Mutational analysis of a minibinder against a chelicerate papain-like domain

A tryptophan on one of the target's strands offers a broad aromatic face to the binder, with leucine and phenylalanine side chains nearby. The target is a peptidase C1A papain C-terminal domain-containing protein from Chelicerata, possibly a single domain of it, and the binder is a helical protein of 94 residues. All structures and binding outcomes described here are computed, and none is measured.

Target sequence: MWRGRVPANEDDIIQEIYANGPVQALILVKEDFFLYRSGVYKIMRISETLPSEFRRSGWHSVSILGWGVDRSQYRPIKNWLCANSWGHGWGENGYFRIVRGEDESQIESFVLAVWG

Starting binder sequence: NKLTKKEARELLNIAKKRVKKIKKIVKKVKNPKKAYALAEKKGRGLYAEVMRNLDLLIQSDLSPEEQREFIEEYIDILDDMLRFVKRVKKKKNQ

Structure prediction before any mutation:
């Protein structure tokens, strides 16, 4: 069964992961992402208002493994659980969590199913 | 060593031509079940080609905006191929 491209929305991505497992996503990372250590990542608004010469960014490929809700804060935060490729010393043992449902870093825009 | 803009365009054009060739080949198959199996097989090959090209693209020195333009074109290619495979599947189910 061919499953190449996943439609760019939260619910279709969830259904794909639930039925068929992890997917690949192309995300647009900014400089603050390199400083991520733990928690649910969301880009700082200040970096969005800086002139372009002070905003370094690049496309990066990650795996989306699952989804969840972080209830450690006053308001629950929906998130994607993702695997990065920068070693287990980065982030949460090589993984990161990122805000779900807001197309944060365009994580919901360019999602590709793994062949299988 | 890194992919140039010209080379990125060439790879994209090759992928576009492959979609046209796949559609032509599949349309020649009269048996609907065999046509669907062929479309699925060729779609797998196209997906693998697109994934390789995307990896080369994001590692290039092109600006993020230039890379995004190519990414969007590759997504359009995959969407077009998926729509085609779905049409072949409907004929198989008739």
């Amino acid at each position: 069964m061919w499953r190449g491209r996943v439609p760019a929305n939260e619910d279709d991505i969830i259904q794909e992961i639930y039925a068929n497992g992890p997917v690949q996503a192309l995300i647009l990372v900014k400089e603050d992402f390199f400083l991520y250590r733990s928690g649910v990542y969301k880009i700082m608004r200040i970096s969005e208002t800086l002139p372009s010469e002070f905003r370094r960014s690049g496309w990066h490929s990650v795996s989306i493994l699952g989804w969840g809700v972080d209830r450690s804060q006053y308001r629950p935060i929906k998130n994607w659980l993702c695997a990065n490729s920068w070693g287990h010393g980065w982030g949460e043992n090589g993984y990161f969590r990122i805000v779900r449902g807001e197309d944060e870093s365009q994580i919901e825009s360019f999602v590709l199913a793994v062949w299988g | 060593n890194k992919l140039t803009k010209k080379e990125a365009r060439e790879l994209l054009n090759i992928a576009k031509k492959r979609v046209k060739k796949i559609k032509k080949i599949v349309k020649k198959v009269k048996n609907p079940k065999k046509a669907y199996a062929l479309a699925e097989k060729k779609g797998r090959g196209l997906y693998a080609e697109v994934m390789r090209n995307l990896d080369l693209l994001i590692q290039s020195d092109l600006s993020p905006e230039e890379q995004r333009e190519f990414i969007e074109e590759y997504i359009d290619i995959l969407d077009d191929m998926l729509r085609f495979v779905k049409r072949v599947k409907k004929k198989k189910n008739q």

In the starting model, the binder engages the target through its second and third helices. These cover the strand tryptophan, Trp59, together with the target's Leu26, Phe110 and Leu112, and extend to its terminal loops around Trp2, Arg5 and Trp115. Each trial makes one mutation in the working design, the best binder up to that point, and is compared with it.

In trial 1, introducing methionine in place of Gln67 gives looser predicted binding. This position on the binder's third helix rests against the target's Trp59 with either side chain. Methionine is similar in length and more hydrophobic, but the contacts do not explain why it fares worse. Glutamine stays.

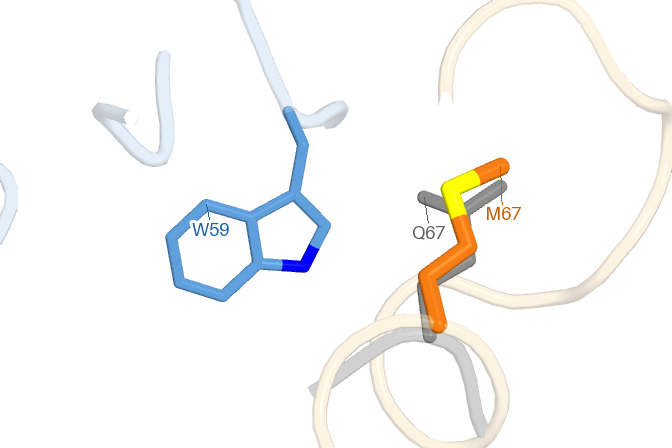
Methionine in place of Gln67 beside the target's Trp59, with the old side chain in gray, the new one in orange and target residues in blue. The close-ups each come from a single predicted structure, whose polar contacts are dashed; the description keeps to bonds found in a majority of the models.

In trial 2, arginine in place of Ile14 leaves the predicted interaction essentially alone. The position lies on the binder's first helix, and neither residue makes a lasting contact with the target, which probably explains why so large a change in chemistry matters so little. The mutation is not kept.

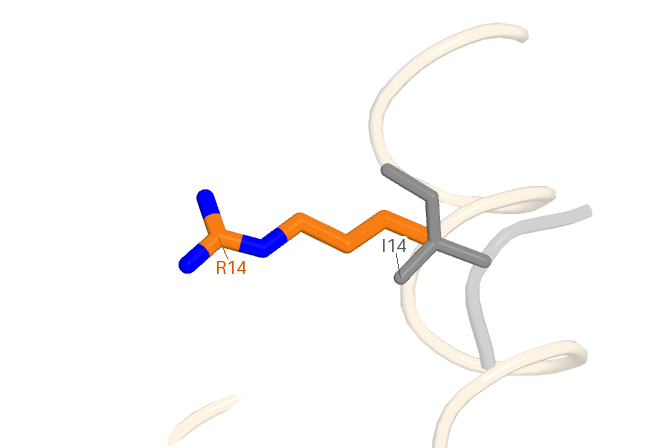
Arginine in place of Ile14, with no target residue near enough to be drawn.

In trial 3, valine in place of Glu40 reduces predicted binding. The glutamate, on the second helix, lies against the target's Met1 and hydrogen bonds to the backbone of its Trp2. Valine, whose short side chain cannot form such a bond, touches the target's Trp115 instead. That contact apparently falls short of replacing the original ones, and glutamate remains.

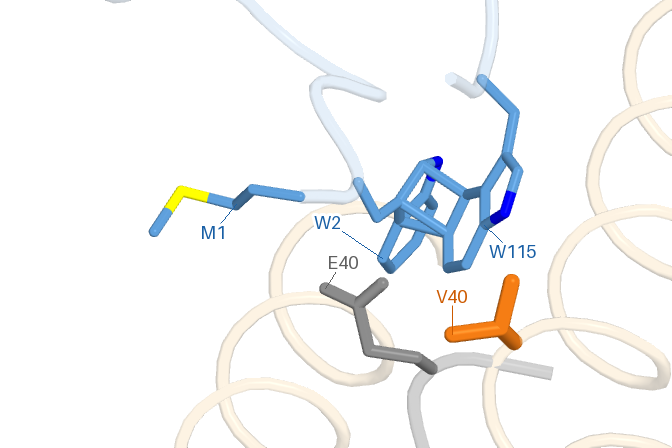
Valine in place of Glu40, shown with the target's Met1, Trp2 and Trp115.

In trial 4, the computed effect of leucine in place of Arg68 is about null. Arginine, on the third helix, leans on the target's Trp59 and hydrogen bonds to its Gln106. Leucine keeps the tryptophan contact, gives up the hydrogen bond and reaches the target's Phe110. The added nonpolar contact may offset the lost polar one. The working design is unchanged.

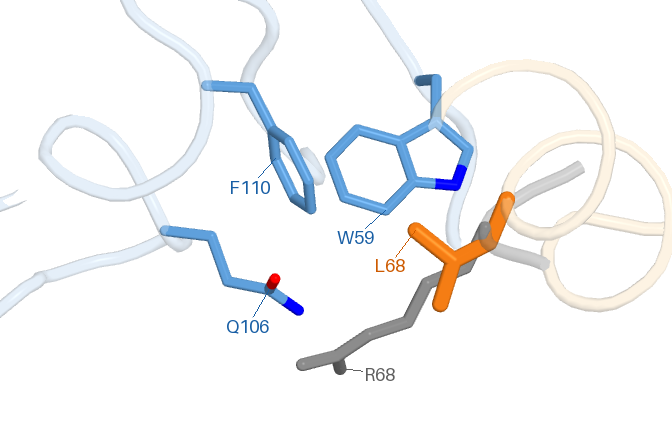
Leucine in place of Arg68, shown with the target's Trp59, Gln106 and Phe110.

Trial 5, leucine in place of Ile71, is predicted to yield a worse binder. From the third helix, isoleucine meets the target's Leu26, Trp59 and Phe110 together, whereas leucine loses Phe110. The isomers differ only in where they branch, which suggests that this hydrophobic patch is sensitive to shape. Isoleucine is retained.

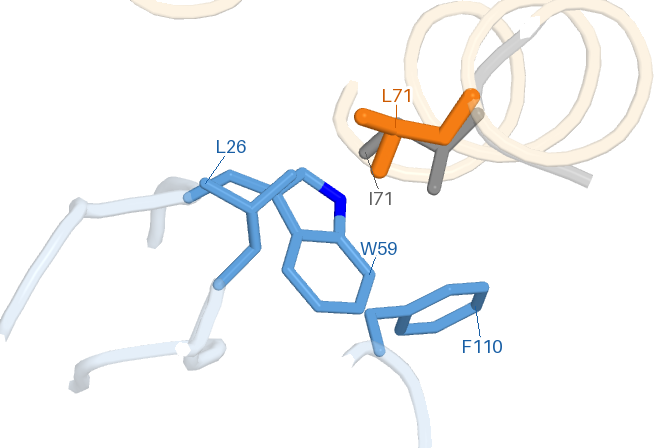
Leucine in place of Ile71 among the target's Leu26, Trp59 and Phe110.

In trial 6, the variant with tryptophan in place of Glu40 is expected to bind about as well as the working design. The contacts with the target's Met1 and Trp2 give way to contacts with its Trp115 and Gly116, including a backbone hydrogen bond to Trp115. The binder's Val85 also comes to touch Trp115. This broader hold on the target's C terminus may compensate where valine's did not, but the mutation is not adopted.

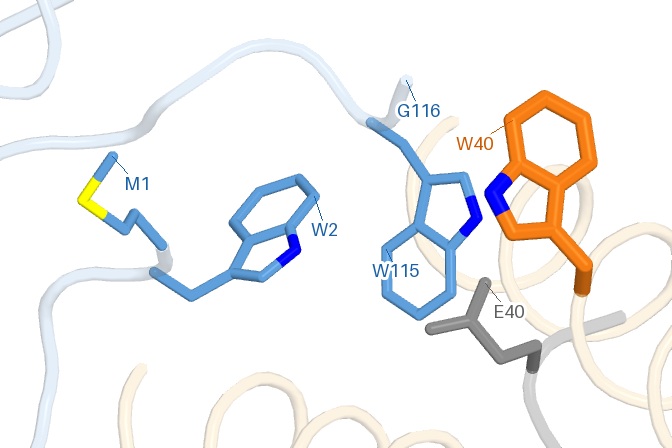
Tryptophan in place of Glu40, shown with the target's Met1, Trp2, Trp115 and Gly116.

In trial 7, introducing valine in place of Leu82 holds predicted binding steady. Leucine, late in the third helix, sits against the target's Trp2, and valine touches both Trp2 and Arg3. The full bulk of leucine thus seems dispensable here, although the smaller residue brings no advantage and is not kept.

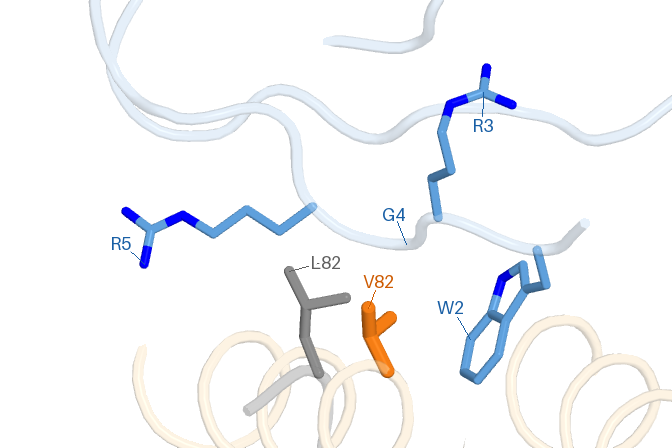
Valine in place of Leu82 beside the target's loop of Trp2, Arg3, Gly4 and Arg5.

In trial 8, glutamate in place of Leu82 strengthens the predicted interaction. Like leucine, it lies against the target's Trp2, so the contacts alone do not account for the gain. One plausible reason is that a negative charge suits a loop bearing the target's Arg3 and Arg5, something neither leucine nor valine can offer, although no salt bridge from this position is seen. Glu82 enters the working design.

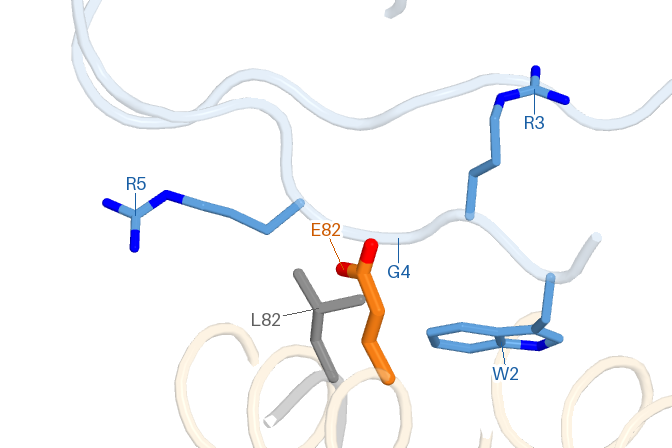
Glutamate in place of Leu82 beside the target's Trp2, Arg3, Gly4 and Arg5.

In trial 9, serine in place of Leu54 sharply reduces predicted binding. Leucine projects from the second helix onto the target's Leu26, a close match of nonpolar side chains. With serine, the complex cannot be modelled reliably, so the new contacts are unknown. A small polar residue probably leaves this hydrophobic surface poorly covered. Leucine stays.

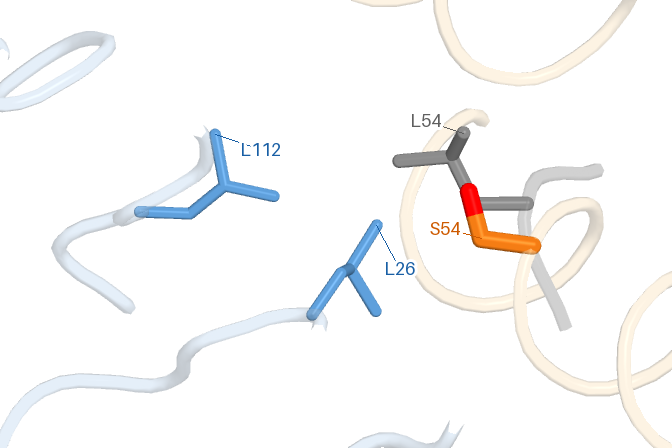
Serine in place of Leu54, shown with the target's Leu26 and Leu112.

In trial 10, the computed effect of valine in place of Ile71 is strongly unfavorable. Again no dependable binding arrangement emerges. Valine branches as isoleucine does but is one carbon shorter, so it may be unable to span the target's Leu26, Trp59 and Phe110. Taken with the leucine result, this suggests that both reach and shape matter. The mutation is discarded.

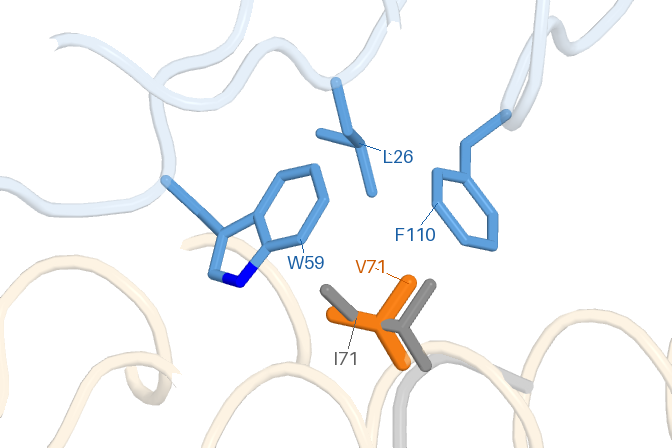
Valine in place of Ile71, shown with the target's Leu26, Trp59 and Phe110.

Trial 11, arginine in place of Leu54, is predicted to yield a much worse binder. Arginine still touches the target's Leu26, but hydrogen bonds disappear elsewhere: one from the backbone of the binder's Gly43 to the target's Trp2, and another from the binder's Arg68 to the target's Gln106. A long, charged side chain on a nonpolar patch may shift the whole interface. As with serine, polarity appears ill suited here, and leucine is retained.

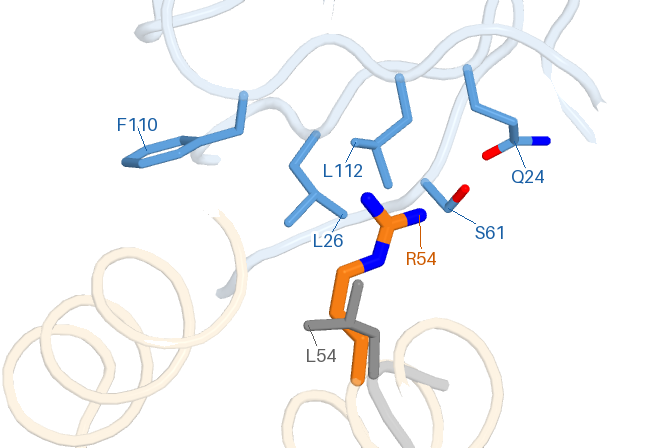
Arginine in place of Leu54, shown with the target's Gln24, Leu26, Ser61, Phe110 and Leu112.

In trial 12, the variant with glutamate in place of Gly43 is expected to bind less tightly than the working design. Glycine, on the second helix, forms a backbone hydrogen bond with the target's Trp2, whereas glutamate finds no stable partner. The binder's Glu40 also loses its hold on Met1 and Trp2, while its Tyr47 gains a contact with the target's Val114. The added side chain probably crowds out the target's N-terminal loop. Glycine remains.

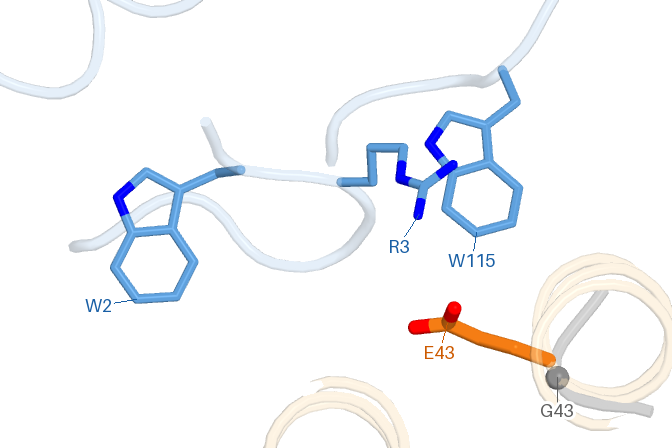
Glutamate in place of Gly43, shown with the target's Trp2, Arg3 and Trp115.

In trial 13, introducing phenylalanine in place of Ile75 gives tighter predicted binding. In the working design, this third-helix isoleucine touches the target's Arg5 and Leu112. Phenylalanine keeps both and adds the target's Phe110, and the larger ring plausibly fills the space between them more completely. The gain comes despite loss of the backbone hydrogen bond from the binder's Gly43 to the target's Trp2. Phe75 is carried forward alongside Glu82.

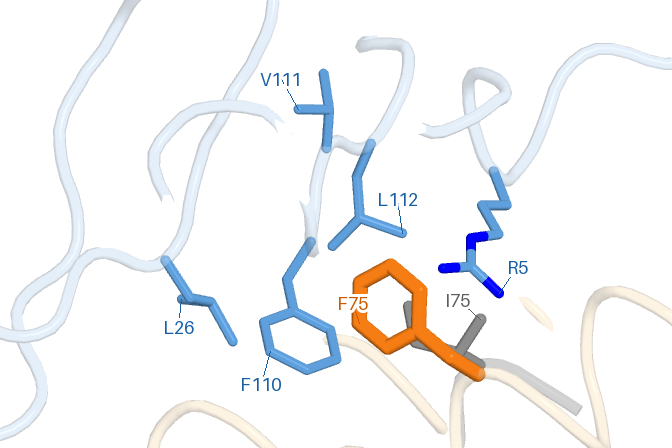
Phenylalanine in place of Ile75 among the target's Arg5, Leu26, Phe110, Val111 and Leu112.

In trial 14, serine in place of Ile58 greatly weakens the predicted interaction. Isoleucine, on the second helix, sits against the target's Trp59, which serine only grazes. The binder's Tyr47 also loses the target's Gly4. New contacts from the binder's Leu78 to Leu112 and from its Asp79 to Arg5 do not make up the difference, suggesting that nonpolar cover for the tryptophan is important. Isoleucine stays.

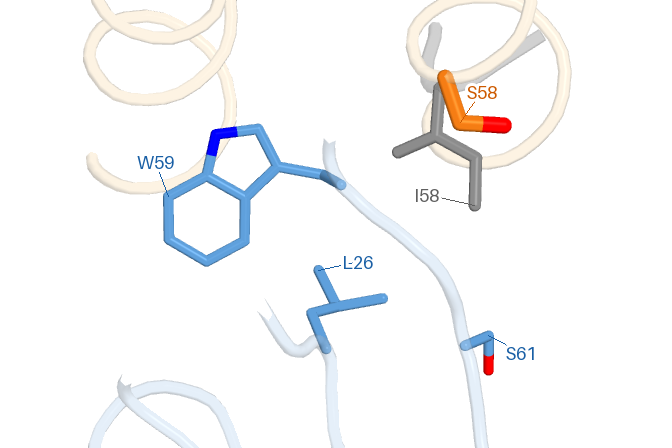
Serine in place of Ile58, shown with the target's Leu26, Trp59 and Ser61.

In trial 15, tyrosine in place of Lys89 leaves predicted binding about as it was. Near the end of the third helix, either side chain only brushes the target's Met1. The position seems too peripheral for an aromatic ring to add useful surface, and the mutation is not kept.

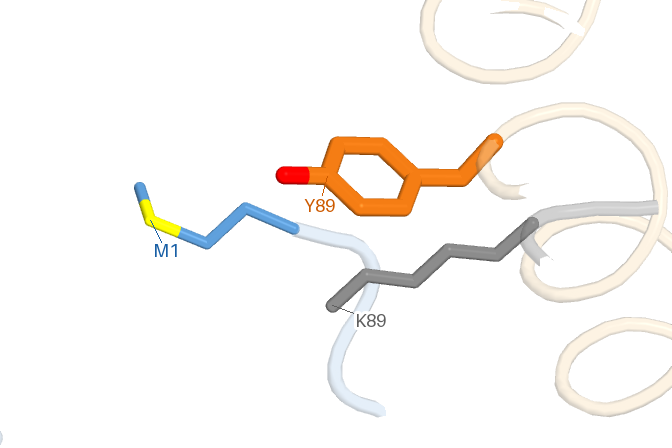
Tyrosine in place of Lys89 near the target's Met1.

In trial 16, the computed effect of lysine in place of Glu40 is roughly neutral. Glutamate here touches the target's Met1 and hydrogen bonds to the backbone of Met1 and Trp2, while lysine merely skims Trp2 and Trp115. Elsewhere, the binder's Tyr47, Phe75 and Asp79 gain contacts with the target's Ala113, Val111 and Arg5, respectively. As with tryptophan at this position, gains may balance losses, and a negative charge appears not to be required. Glutamate is retained.

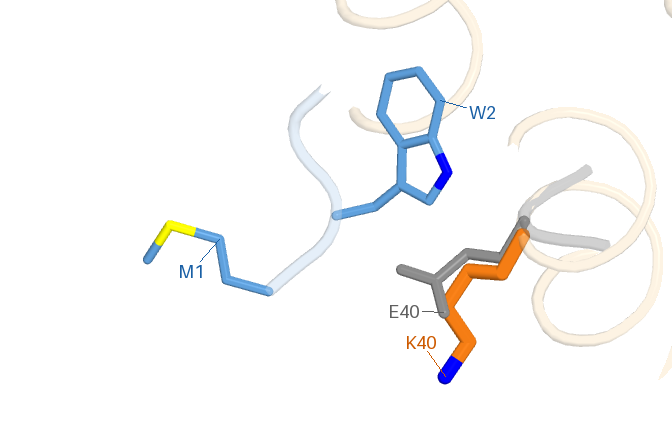
Lysine in place of Glu40, shown with the target's Met1 and Trp2.

Trial 17, valine in place of Ile71, now with Phe75 present, is predicted to yield a worse binder. Valine reaches the target's Leu26 and Phe110 but misses Trp59, while the binder's Leu78 gains a contact with the target's Trp2. The penalty is milder than in trial 10, perhaps because the neighboring phenylalanine steadies the interface. Isoleucine is still the only residue tried that is seen to span the whole patch, and it stays.

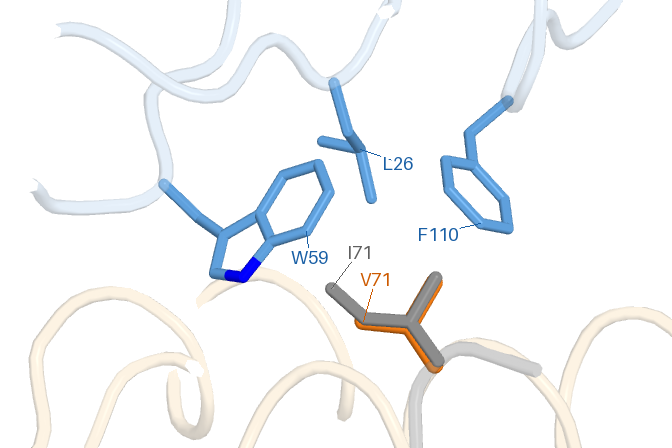
Valine in place of Ile71, shown with the target's Leu26, Trp59 and Phe110.

In trial 18, the variant with threonine in place of Tyr47 is expected to bind more tightly than the working design. Tyrosine, on the second helix, touches the target's Trp2, Gly4, Leu112 and Trp115 and hydrogen bonds to the backbone of Ala113. Threonine trades all of this for a hydrogen bond to Trp2. The binder's Gly43 regains its backbone bond to that tryptophan, and its Arg44 now lies against it. The binder's Met51 moves from the target's Leu112 to Val114, and its Glu40 loses the bond to Met1. Removing the bulky ring may let Trp2 settle more closely against the helix. Thr47 is carried forward.

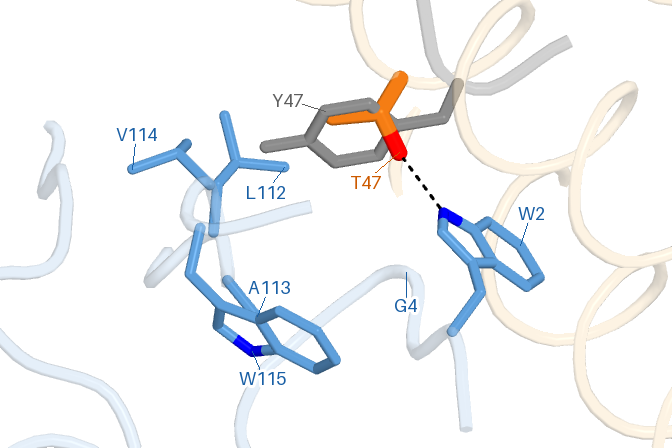
Threonine in place of Tyr47, shown with the target's Trp2, Gly4, Leu112, Ala113, Val114 and Trp115.

The best design overall combines Thr47, Phe75 and Glu82. It is predicted to bind far better than the starting design, and its interface is modelled with confidence.

Final binder sequence: NKLTKKEARELLNIAKKRVKKIKKIVKKVKNPKKAYALAEKKGRGLTAEVMRNLDLLIQSDLSPEEQREFIEEYFDILDDMERFVKRVKKKKNQ

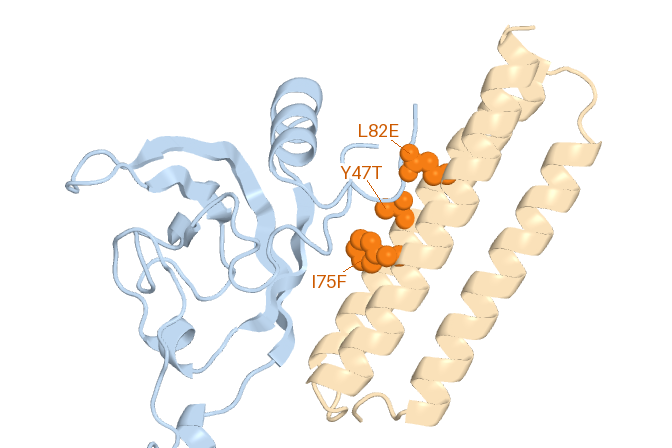
The final complex, with the target in pale blue, the binder in pale orange and side chains that differ from the start as orange spheres.

The predictions favor a binder that closely fits the target's hydrophobic patch of Leu26, Trp59 and Phe110. Leucine at binder position 54 covers Leu26, isoleucine at 58 covers Trp59, and isoleucine at 71 bridges the patch. Polar residues at 54 or 58 carry large predicted penalties, and even leucine or valine at 71 is disfavored. Glutamine is preferred to methionine at 67, while 68 accepts arginine or leucine. An aromatic ring at 75 extends the packing to the target's Arg5, Val111 and Leu112.

Around the target's N-terminal loop, the predictions favor room for Trp2 and polar partners nearby. Glycine at binder position 43 and threonine at 47 both hydrogen bond to that tryptophan, and the larger residues compared at those positions fare worse. Acidic residues appear to suit this arginine-bearing loop: in the final model, the binder's Asp79 forms a salt bridge with Arg5, and its Glu82 lies against Trp2 and Arg3 while hydrogen bonding to the backbone of Gly4. Position 40 tolerates glutamate, tryptophan or lysine, but valine is best avoided, and the mutations tried at positions 14 and 89 make little predicted difference.